# Single and paired edits to a minibinder against a Bacteroidota dTTP/UTP pyrophosphatase

A phenylalanine on a loop of the target, a dTTP/UTP pyrophosphatase from Bacteroidota, was the most distinctive residue of the modelled site, with side chains from two helices of a 63-residue minibinder gathered around its ring. No experiment underlies the structures or binding outcomes described here; all were computed.

Target sequence (possibly one domain of the protein): MPLTNLEKYKLVLASASPRRQQLLKELGLEFEVRPADVDEFYPENLGMTAIPEYLAQLKADVLVQNMADDELIITADTIVWKDDKVLGKPADKTEAVTMLKSLSGTQHQVITGINLQSKRKKISFHAVTEVWFDELSDQEIDYYIEKYQPYDKAGSYGIQEWIGFVGIYKIEGSFYNVMGLPIHKLYQYLKEF

Starting binder sequence: QIDPLDFMSFIHVLIQQGKMDEKEFEEFMKFFTAVFPGGNAKEYVKFLKKLFKFYQKRRKKKQ

Predicted complex (target, then binder):
């Protein structure tokens, strides 16, 4: 395991996301899952990259209140940014349809904010990936939502799912960032932690 | 040196968890504006005031 500097830490992933859990596990790390429950409010004057960093830090601040001396807490937040606004997780089918129609045939950004925190050190960063969708028919949107139930995903889609296979023709940046964890950039920061 | 967003997220968590009464909130807002003068601080205080009122109202509804 190349990250020997982390052997002194008990890693904690503060995410219920199965995608983030699997990606971190594929990195070869052992960790405890300890989700933080926060309402995702943020100041309206925050920009594209500050919003997910703030929300990741908010989740960390919940857990830091009771963190042990040997813990390293990893929190993350992923947003879809389109037309100067956040497309969060849809509340219902109507919102999911609206989000996917707004992404259809256009380009948007996916931004993940990451916070790494021990009792002695805190590092925040973000990753940006640009994503291009083909035109999606109403039938394709309805099929995807009905079959995949993307209510736990920012922008109402997962790139690793059917809609990514048929609808996304180009990305610029990390594929894994679009899944919710920028594992390449995370690895670089963990090397220096 | 304290980043204003770091301080703001700390207050945000306390408000959400119900660990801040009105007198404490007013003291934190005075402290926040004294330590972080400038236009962004005004927007952050505005946000925190809305947040505090939202959770105050939410708690009274649960009674």
């Amino acid at each position: 395991m190349p990250l020997t500097n982390l052997e002194k830490y008990k890693l904690v992933l503060a995410s219920a996301s199965p995608r983030r859990q699997q990606l971190l596990k594929e990195l070869g790390l052992e960790f405890e899952v300890r989700p933080a429950d926060v309402d995702e409010f943020y100041p309206e004057n925050l920009g594209m990259t500050a919003i997910p960093e703030y929300l990741a830090q908010l989740k960390a601040d919940v857990l830091v209140q009771n963190m042990a001396d040997d813990e390293l807490i990893i929190t993350a937040d992923t947003i879809v940014w389109k037309d100067d606004k956040v497309l969060g997780k849809p509340a219902d089918k109507t919102e999911a349809v609206t989000m996917l129609k707004s992404l259809s045939g256009t380009q948007h950004q996916v931004i993940t904010g990451i916070n790494l925190q021990s009792k002695r050190k805190k590092i925040s960063f973000h990753a940006v990936t640009e994503v291009w969708f083909d035109e999606l028919s109403d039938q394709e949107i309805d099929y995807y939502i009905e079959k995949y139930q993307p209510y736990d995903k920012a922008g109402s889609y997962g790139i690793q799912e059917w809609i990514g296979f048929v609808g996304i023709y180009k990305i610029e940046g990390s594929f894994y960032n679009v899944m919710g964890l920028p594992i390449h950039k995370l690895y670089q920061y963990l090397k220096e932690f | 040196q304290i980043d204003p967003l770091d301080f703001m997220s700390f207050i945000h968590v306390l408000i959400q968890q119900g660990k801040m009464d009105e007198k404490e909130f007013e003291e934190f807002m005075k402290f926040f504006t004294a330590v972080f003068p400038g236009g962004n601080a005004k927007e952050y205080v505005k946000f925190l005031k809305k947040l505090f009122k939202f959770y105050q109202k939410r708690r009274k509804k649960k009674q």

That phenylalanine, F41, belonged to a target loop that also presented D39, Y42, P43, N45 and L46. The site continued along a target helix bearing Y54, Q57, L58, D61, V62 and Q65, and reached K122 on a strand. Binder helix 1 lay mainly against the target helix, and binder helix 3 covered the loop. Each variant was built on the running best, initially the starting design, and compared with it.

## 1. H12→Y

With H12→Y in the binder, predicted affinity for the target fell. In helix 1, H12 had rested against target F41, Y54 and L58 and formed a hydrogen bond with Y54. The tyrosine kept F41 and L58 but reached toward the loop, touching target V38 and hydrogen-bonding to the backbone of D39 and F41. It no longer engaged Y54.

Nearby, binder S9 lost its hold on target Y54 and Q57, and binder V13 lost target L58. The larger ring may have gained its loop contacts at the cost of seating helix 1 less well. The edit was discarded.

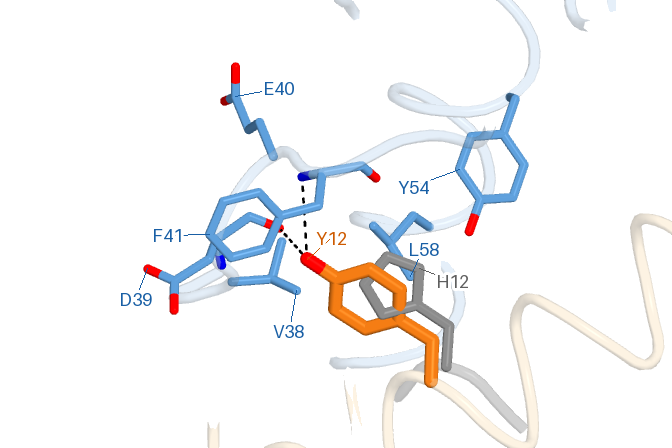
H12→Y near target V38, D39, F41, Y54 and L58, with the old side chain in gray, the new one in orange and target residues in blue. The close-ups each come from a single predicted structure, whose polar contacts are dashed; some don't hold up in repeat predictions, and the text doesn't count them.

## 2. H12→N

The binder with H12→N was predicted to match the running best. Asparagine gave up the histidine's packing against target F41 and Y54, but retained the hydrogen bond to Y54 and the contact with L58, and added a hydrogen bond to the F41 backbone. Binder L5 gained contact with target Y54, while binder S9 lost its hydrogen bond to target Q57.

A small amide can offer much the same polar chemistry as histidine, which suggests that bonding to Y54 mattered more here than having a ring. The running best retained H12.

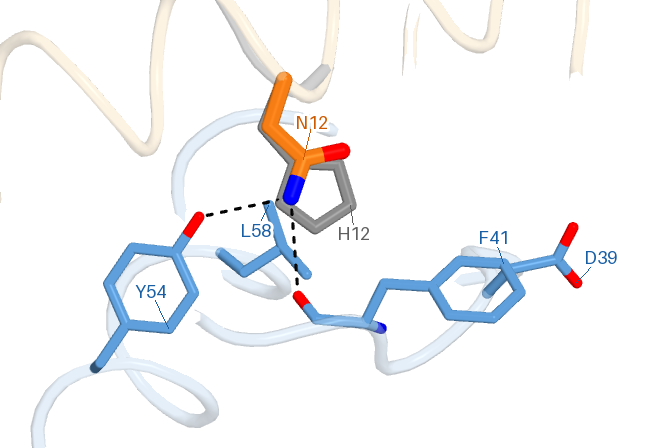
H12→N with target D39, F41, Y54 and L58.

## 3. K50→R

When K50→R was put into the binder, computed affinity held. The lysine in helix 3 had made no lasting contact with the target, whereas arginine formed a salt bridge with target E44 on the loop. Charge pairs at the rim of an interface compete with water and restrict flexible side chains, which may explain why this one brought no clear benefit. The edit was not adopted.

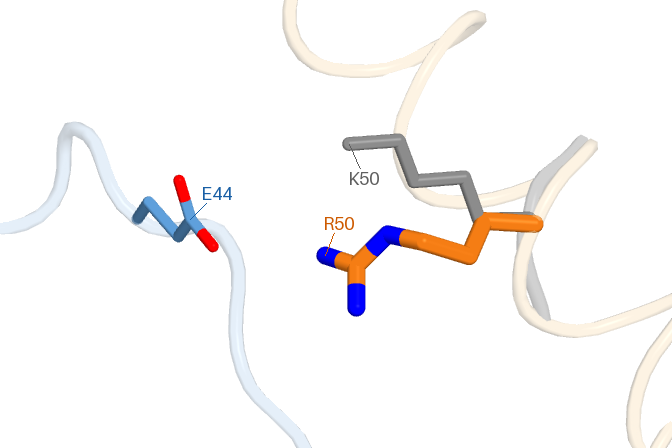
K50→R with target E44.

## 4. T33→N

The modelled interaction between the target and the T33→N variant was essentially unaffected. Position 33 lay in binder helix 2, and neither threonine nor asparagine engaged the target consistently. An exchange of small polar residues away from the interface presumably left the binding surface as it was. The running best stood.

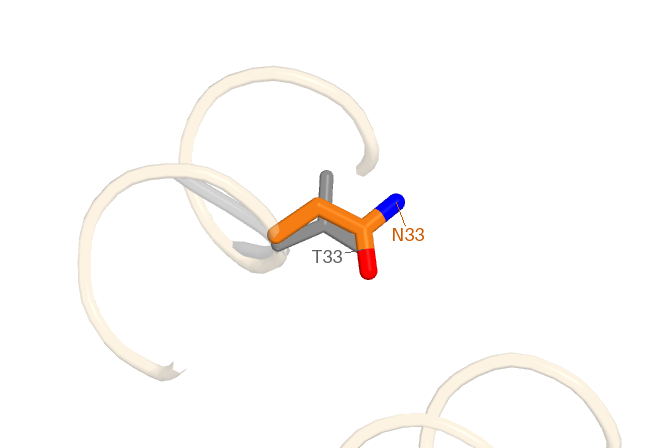
T33→N, with no target residue close enough to be drawn.

## 5. Q17→R and F47→Y

When the binder carried Q17→R and F47→Y, its expected affinity dropped. Q17 in helix 1 had hydrogen-bonded to target Q65, but arginine only grazed V62 and Q65. In helix 3, Y47 preserved the phenylalanine's packing against target F41, Y42 and P43 and added hydrogen bonds to the backbone of F41 and Y42.

Contacts shifted along helix 1 as well. Binder M8 and V13 lost target Y54 and L58, respectively, which binder L5 and S9 picked up, and binder H12 exchanged its bond to Y54 for one to the target D39 backbone. The lost Q65 bond, the added hydroxyl or both could have been responsible. Neither edit was kept.

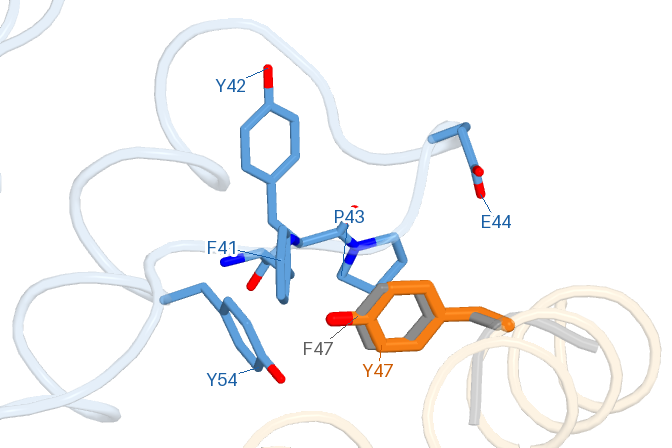
F47→Y with target F41, Y42, P43, E44 and Y54.

## 6. L5→R

The binder with L5→R came out level with the running best in predicted binding. Near the start of helix 1, L5 had made a hydrophobic contact with target L46. Arginine merely brushed target L46, A50, Y54 and Q57. The leucine contact may have been modest in value, or the arginine's long aliphatic stem may have partly replaced it. L5 remained in place.

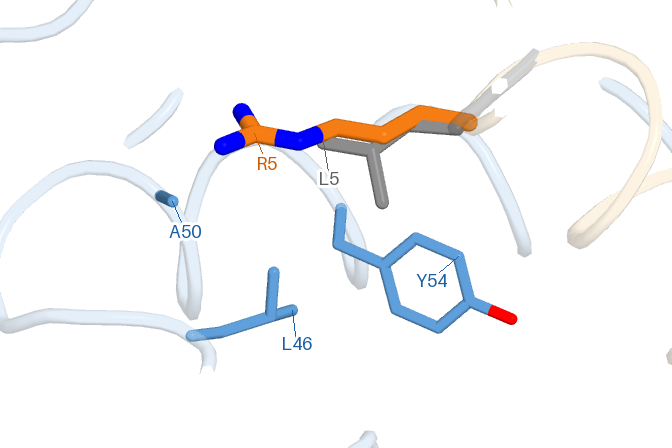
L5→R with target L46, A50 and Y54.

## 7. V13→A and Y55→K

Introducing V13→A and Y55→K lowered the predicted affinity. V13 in helix 1 had nestled against target L58, D61 and V62, and the shorter alanine no longer reached L58. Y55 in helix 3 had both hydrogen-bonded to target D39 and leaned against F41. Lysine formed a salt bridge with D39 but left F41.

Binder S9 gained contact with target Q57 and binder Q17 with target V62, while binder E43 and Y44 drew away from target N45. Each edit removed nonpolar contact, a plausible cost that the salt bridge apparently did not repay, although their separate shares were unknown. The pair was rejected.

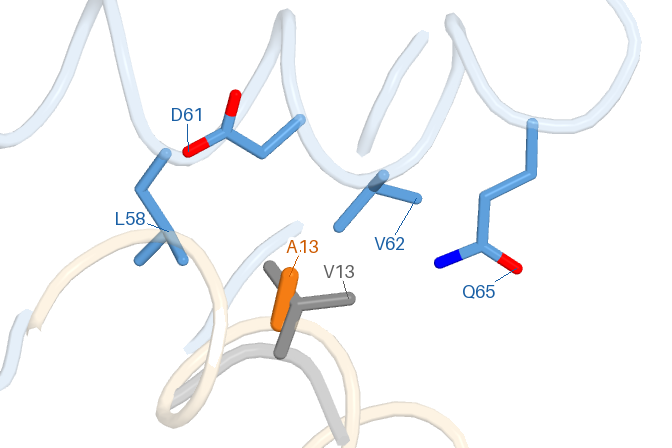
V13→A with target L58, D61, V62 and Q65.

## 8. S9→N and R58→Q

The predicted interaction between the target and the variant with S9→N and R58→Q suffered severely. S9 in helix 1 had sat against target Y54 and hydrogen-bonded to Q57 and D61. Asparagine touched Y54 and Q57 but made neither bond, and binder V13 lost contact with target L58. In helix 3, replacing R58 with neutral glutamine abolished the salt bridge to target D39 and left no persistent contact.

Polar links to the target helix and loop thus vanished together. Serine's small size probably suited the close approach of the helices, and arginine's charge suited the aspartate, but the loss could not be assigned to either edit alone. Both were dropped.

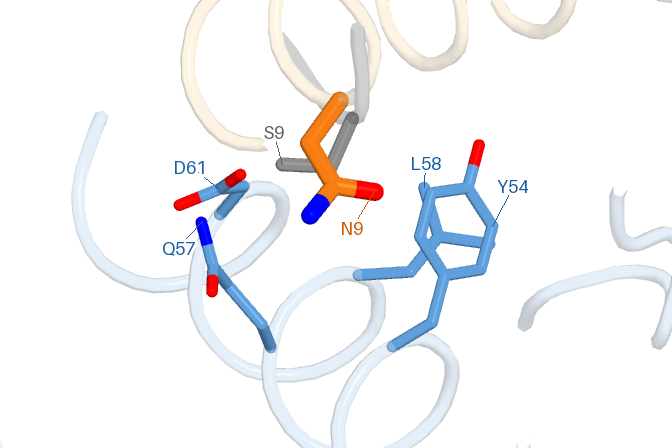
S9→N with target Y54, Q57, L58 and D61.

## 9. D6→E

With D6→E, the binder's computed affinity held steady. D6 in helix 1 had formed a salt bridge with target K122 and a hydrogen bond with Q57. The longer glutamate preserved the salt bridge and lay against Q57 without bonding to it. Either acid therefore seemed adequate opposite the lysine. The running best kept D6.

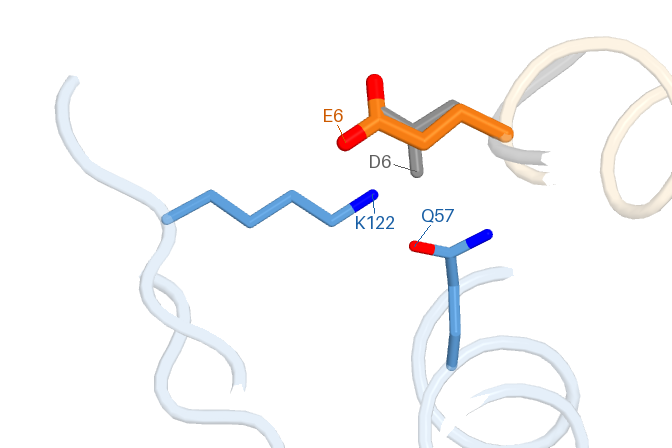
D6→E with target Q57 and K122.

## 10. Q17→N and E43→K

The binder with Q17→N and E43→K was predicted to underperform the running best. Asparagine, shorter than glutamine by a methylene, lost the hydrogen bond to target Q65 and found no stable replacement. At binder position 43 in helix 3, lysine rested against target N45 just as glutamate had.

The Q65 bond had also disappeared in variant 5, consistent with a need for glutamine's reach and amide group. Both variants contained another edit, however, and the charge reversal could have contributed here. Neither edit was carried forward.

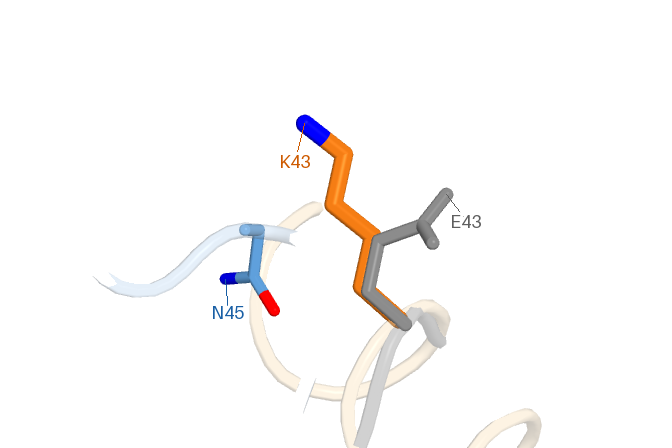
E43→K with target N45.

## 11. L5→I and F47→Y

When L5→I and F47→Y were put into the binder, modelled affinity fell. Isoleucine at position 5 contacted target Y54 in place of L46. Y47 again covered target F41, Y42 and P43 and hydrogen-bonded to the loop backbone.

F47→Y had now appeared in two variants with weaker predicted binding, despite its added bonds. A hydroxyl must shed water to enter an interface, so such bonds need not yield a net gain. The edit was never tested alone, though, and the branched isoleucine might also have fitted poorly. The running best was unchanged.

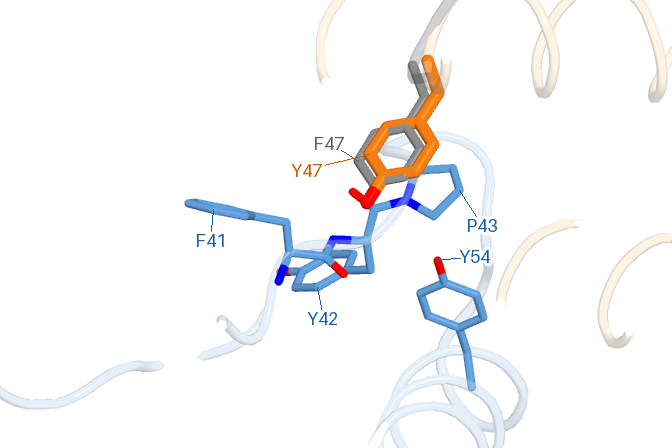
F47→Y with target F41, Y42, P43 and Y54.

## 12. F7→L

The computed interaction between the target and the F7→L variant benefited. Neither phenylalanine nor leucine at this helix 1 position made sustained contact with the target. Elsewhere, binder S9 gained packing against target Q57, and binder K19 formed a hydrogen bond with target Q65.

The effect was presumably indirect. Leucine favors helices and is smaller than phenylalanine, so it may have let helix 1 settle differently, although the contacts did not establish this. The variant became the running best.

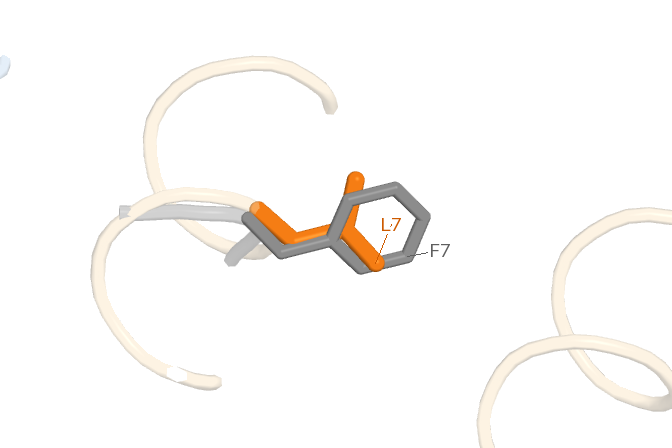
F7→L, with no target residue near enough to be shown.

## 13. D6→A and E43→K

Once the binder carried D6→A and E43→K, its predicted affinity declined. Alanine could form neither the salt bridge to target K122 nor the hydrogen bond to Q57, and only skimmed D61 and K122. Binder S9 also lost its packing against target Q57. Binder K43 maintained the contact with target N45.

Together with the tolerance of glutamate in variant 9, this suggested that position 6 needed a negative charge. Yet E43→K had also been present in variant 10 and remained a possible cause in both. The edits were set aside.

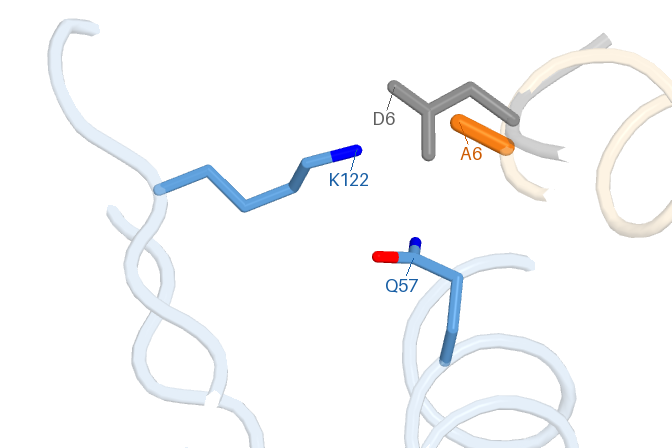
D6→A with target Q57 and K122.

## 14. F10→Q and H12→N

The binder with F10→Q and H12→N was predicted to outbind the running best. Position 10 in helix 1 hydrogen-bonded to target D61 through the binder backbone both before and after the edit. N12 behaved as in variant 2, giving up the ring's packing but bonding to target Y54 and the F41 backbone while touching L58. Binder S9 exchanged its hydrogen bond to target Q57 for one to the L58 backbone, and binder K19 lost its bond to target Q65.

H12→N alone had been neutral, but that was before F7→L. The gain could therefore have come from a polar glutamine near the acidic D61, or from the edits acting together. Both were carried forward, alongside L7, in the new running best.

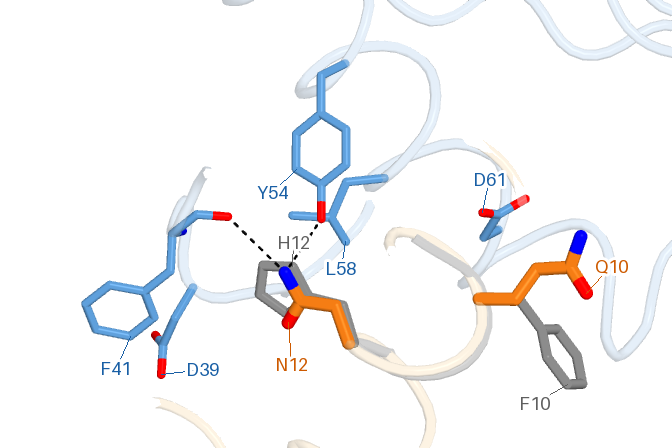
H12→N and F10→Q with target D39, F41, Y54, L58 and D61.

## 15. N40→D

When N40→D was introduced, expected affinity stayed about the same. Asparagine and aspartate at this helix 3 position each made only glancing contact with target N45. The residues are similar in shape, and the added charge apparently found no close partner. The edit was not retained.

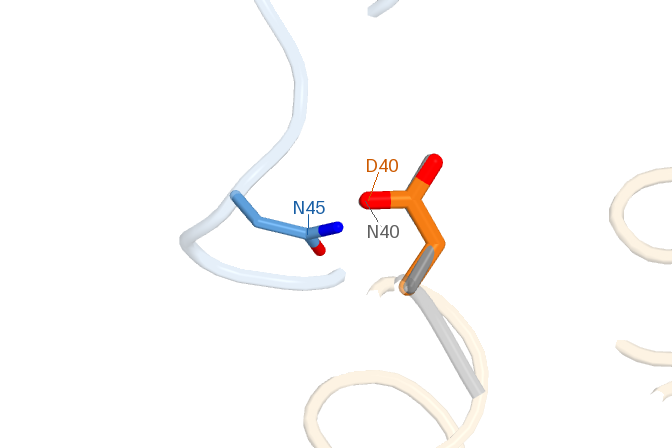
N40→D with target N45.

## 16. L5→N and Y44→I

The modelled interaction between the target and the variant with L5→N and Y44→I weakened. In the running best, L5 lay against target L46 and Y54, whereas asparagine made only faint contact with Y54 and Q57. Y44 in helix 3 had covered target P43 and N45, and isoleucine engaged neither. Binder M8 gained contact with target Y54.

Aromatic rings stack well against proline, and position 5 had earlier tolerated arginine, so losing Y44 was a plausible cause. The short, polar N5 could also have contributed. Both edits were discarded.

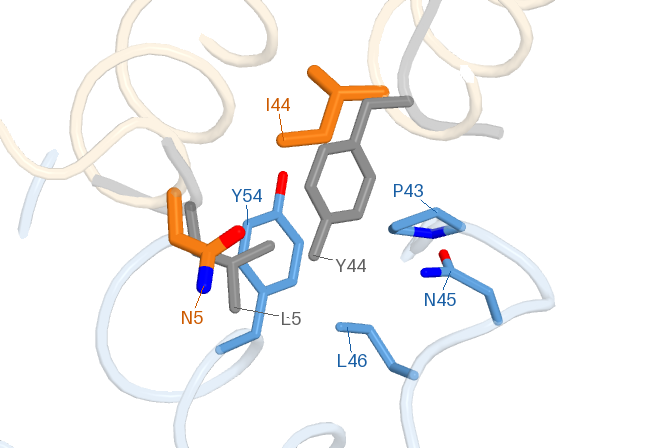
L5→N and Y44→I with target P43, N45, L46 and Y54.

## 17. N40→D and E43→A

With N40→D and E43→A, the binder's predicted affinity held steady. Binder D40 again only grazed target N45, and alanine at binder position 43 preserved the glutamate's contact with N45. Since N40→D alone had been neutral, the carboxylate of E43 appeared dispensable, with the contact probably arising near the backbone. The running best was kept.

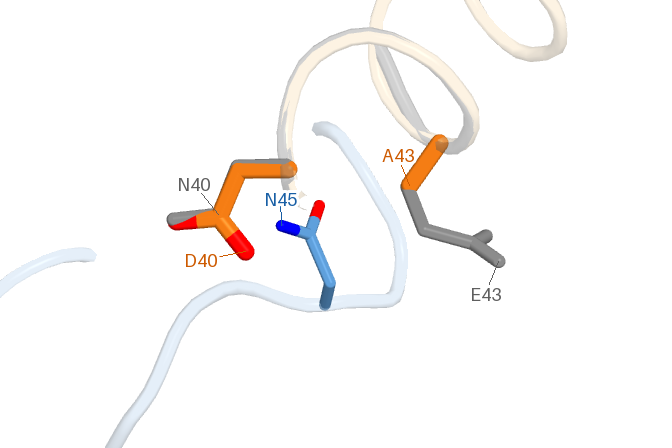
E43→A and N40→D with target N45.

## Overall best design

The best design was variant 14, which differed from the start by F7→L, F10→Q and H12→N, all in helix 1. It was predicted to bind far better than the starting design, and its interface was modelled with confidence.

Final binder sequence: QIDPLDLMSQINVLIQQGKMDEKEFEEFMKFFTAVFPGGNAKEYVKFLKKLFKFYQKRRKKKQ

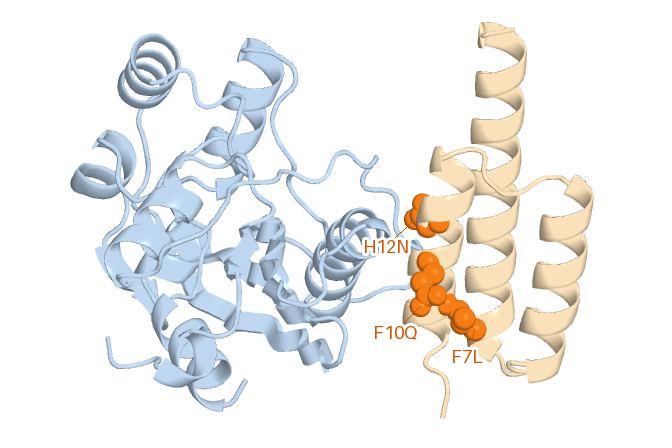
The whole final complex, with the target in pale blue, the binder in pale orange and side chains that differ from the start as orange spheres.

## What the predictions favored at this site

On the target loop, the predictions favored aromatic and aliphatic cover. Binder F47, L51, F54 and Y55 surrounded target F41, binder Y44 lay over target P43 and N45, and binder Y55 and R58 paired with target D39. Of these, L51 and F54 were never varied.

Along the target helix, they favored compact, well-placed side chains. These were serine at binder position 9 for target D61, asparagine or histidine at 12 for Y54, valine at 13 against V62, and glutamine at 17 for Q65, with an acid at 6 opposite K122. Leucine at binder position 7 was preferred to phenylalanine despite lying outside the interface, and glutamine at 10 was favored in combination with N12.

The clearest single edit to avoid was tyrosine at position 12, and the costliest pair was S9→N with R58→Q. Variants that trimmed nonpolar cover at 13 and 55, or carried I44, Y47 or K43, also had lower predicted affinity, though always with paired edits. Added hydrogen bonds or salt bridges did not reliably improve the predictions, which generally favored preserving the packing and polar links already in place.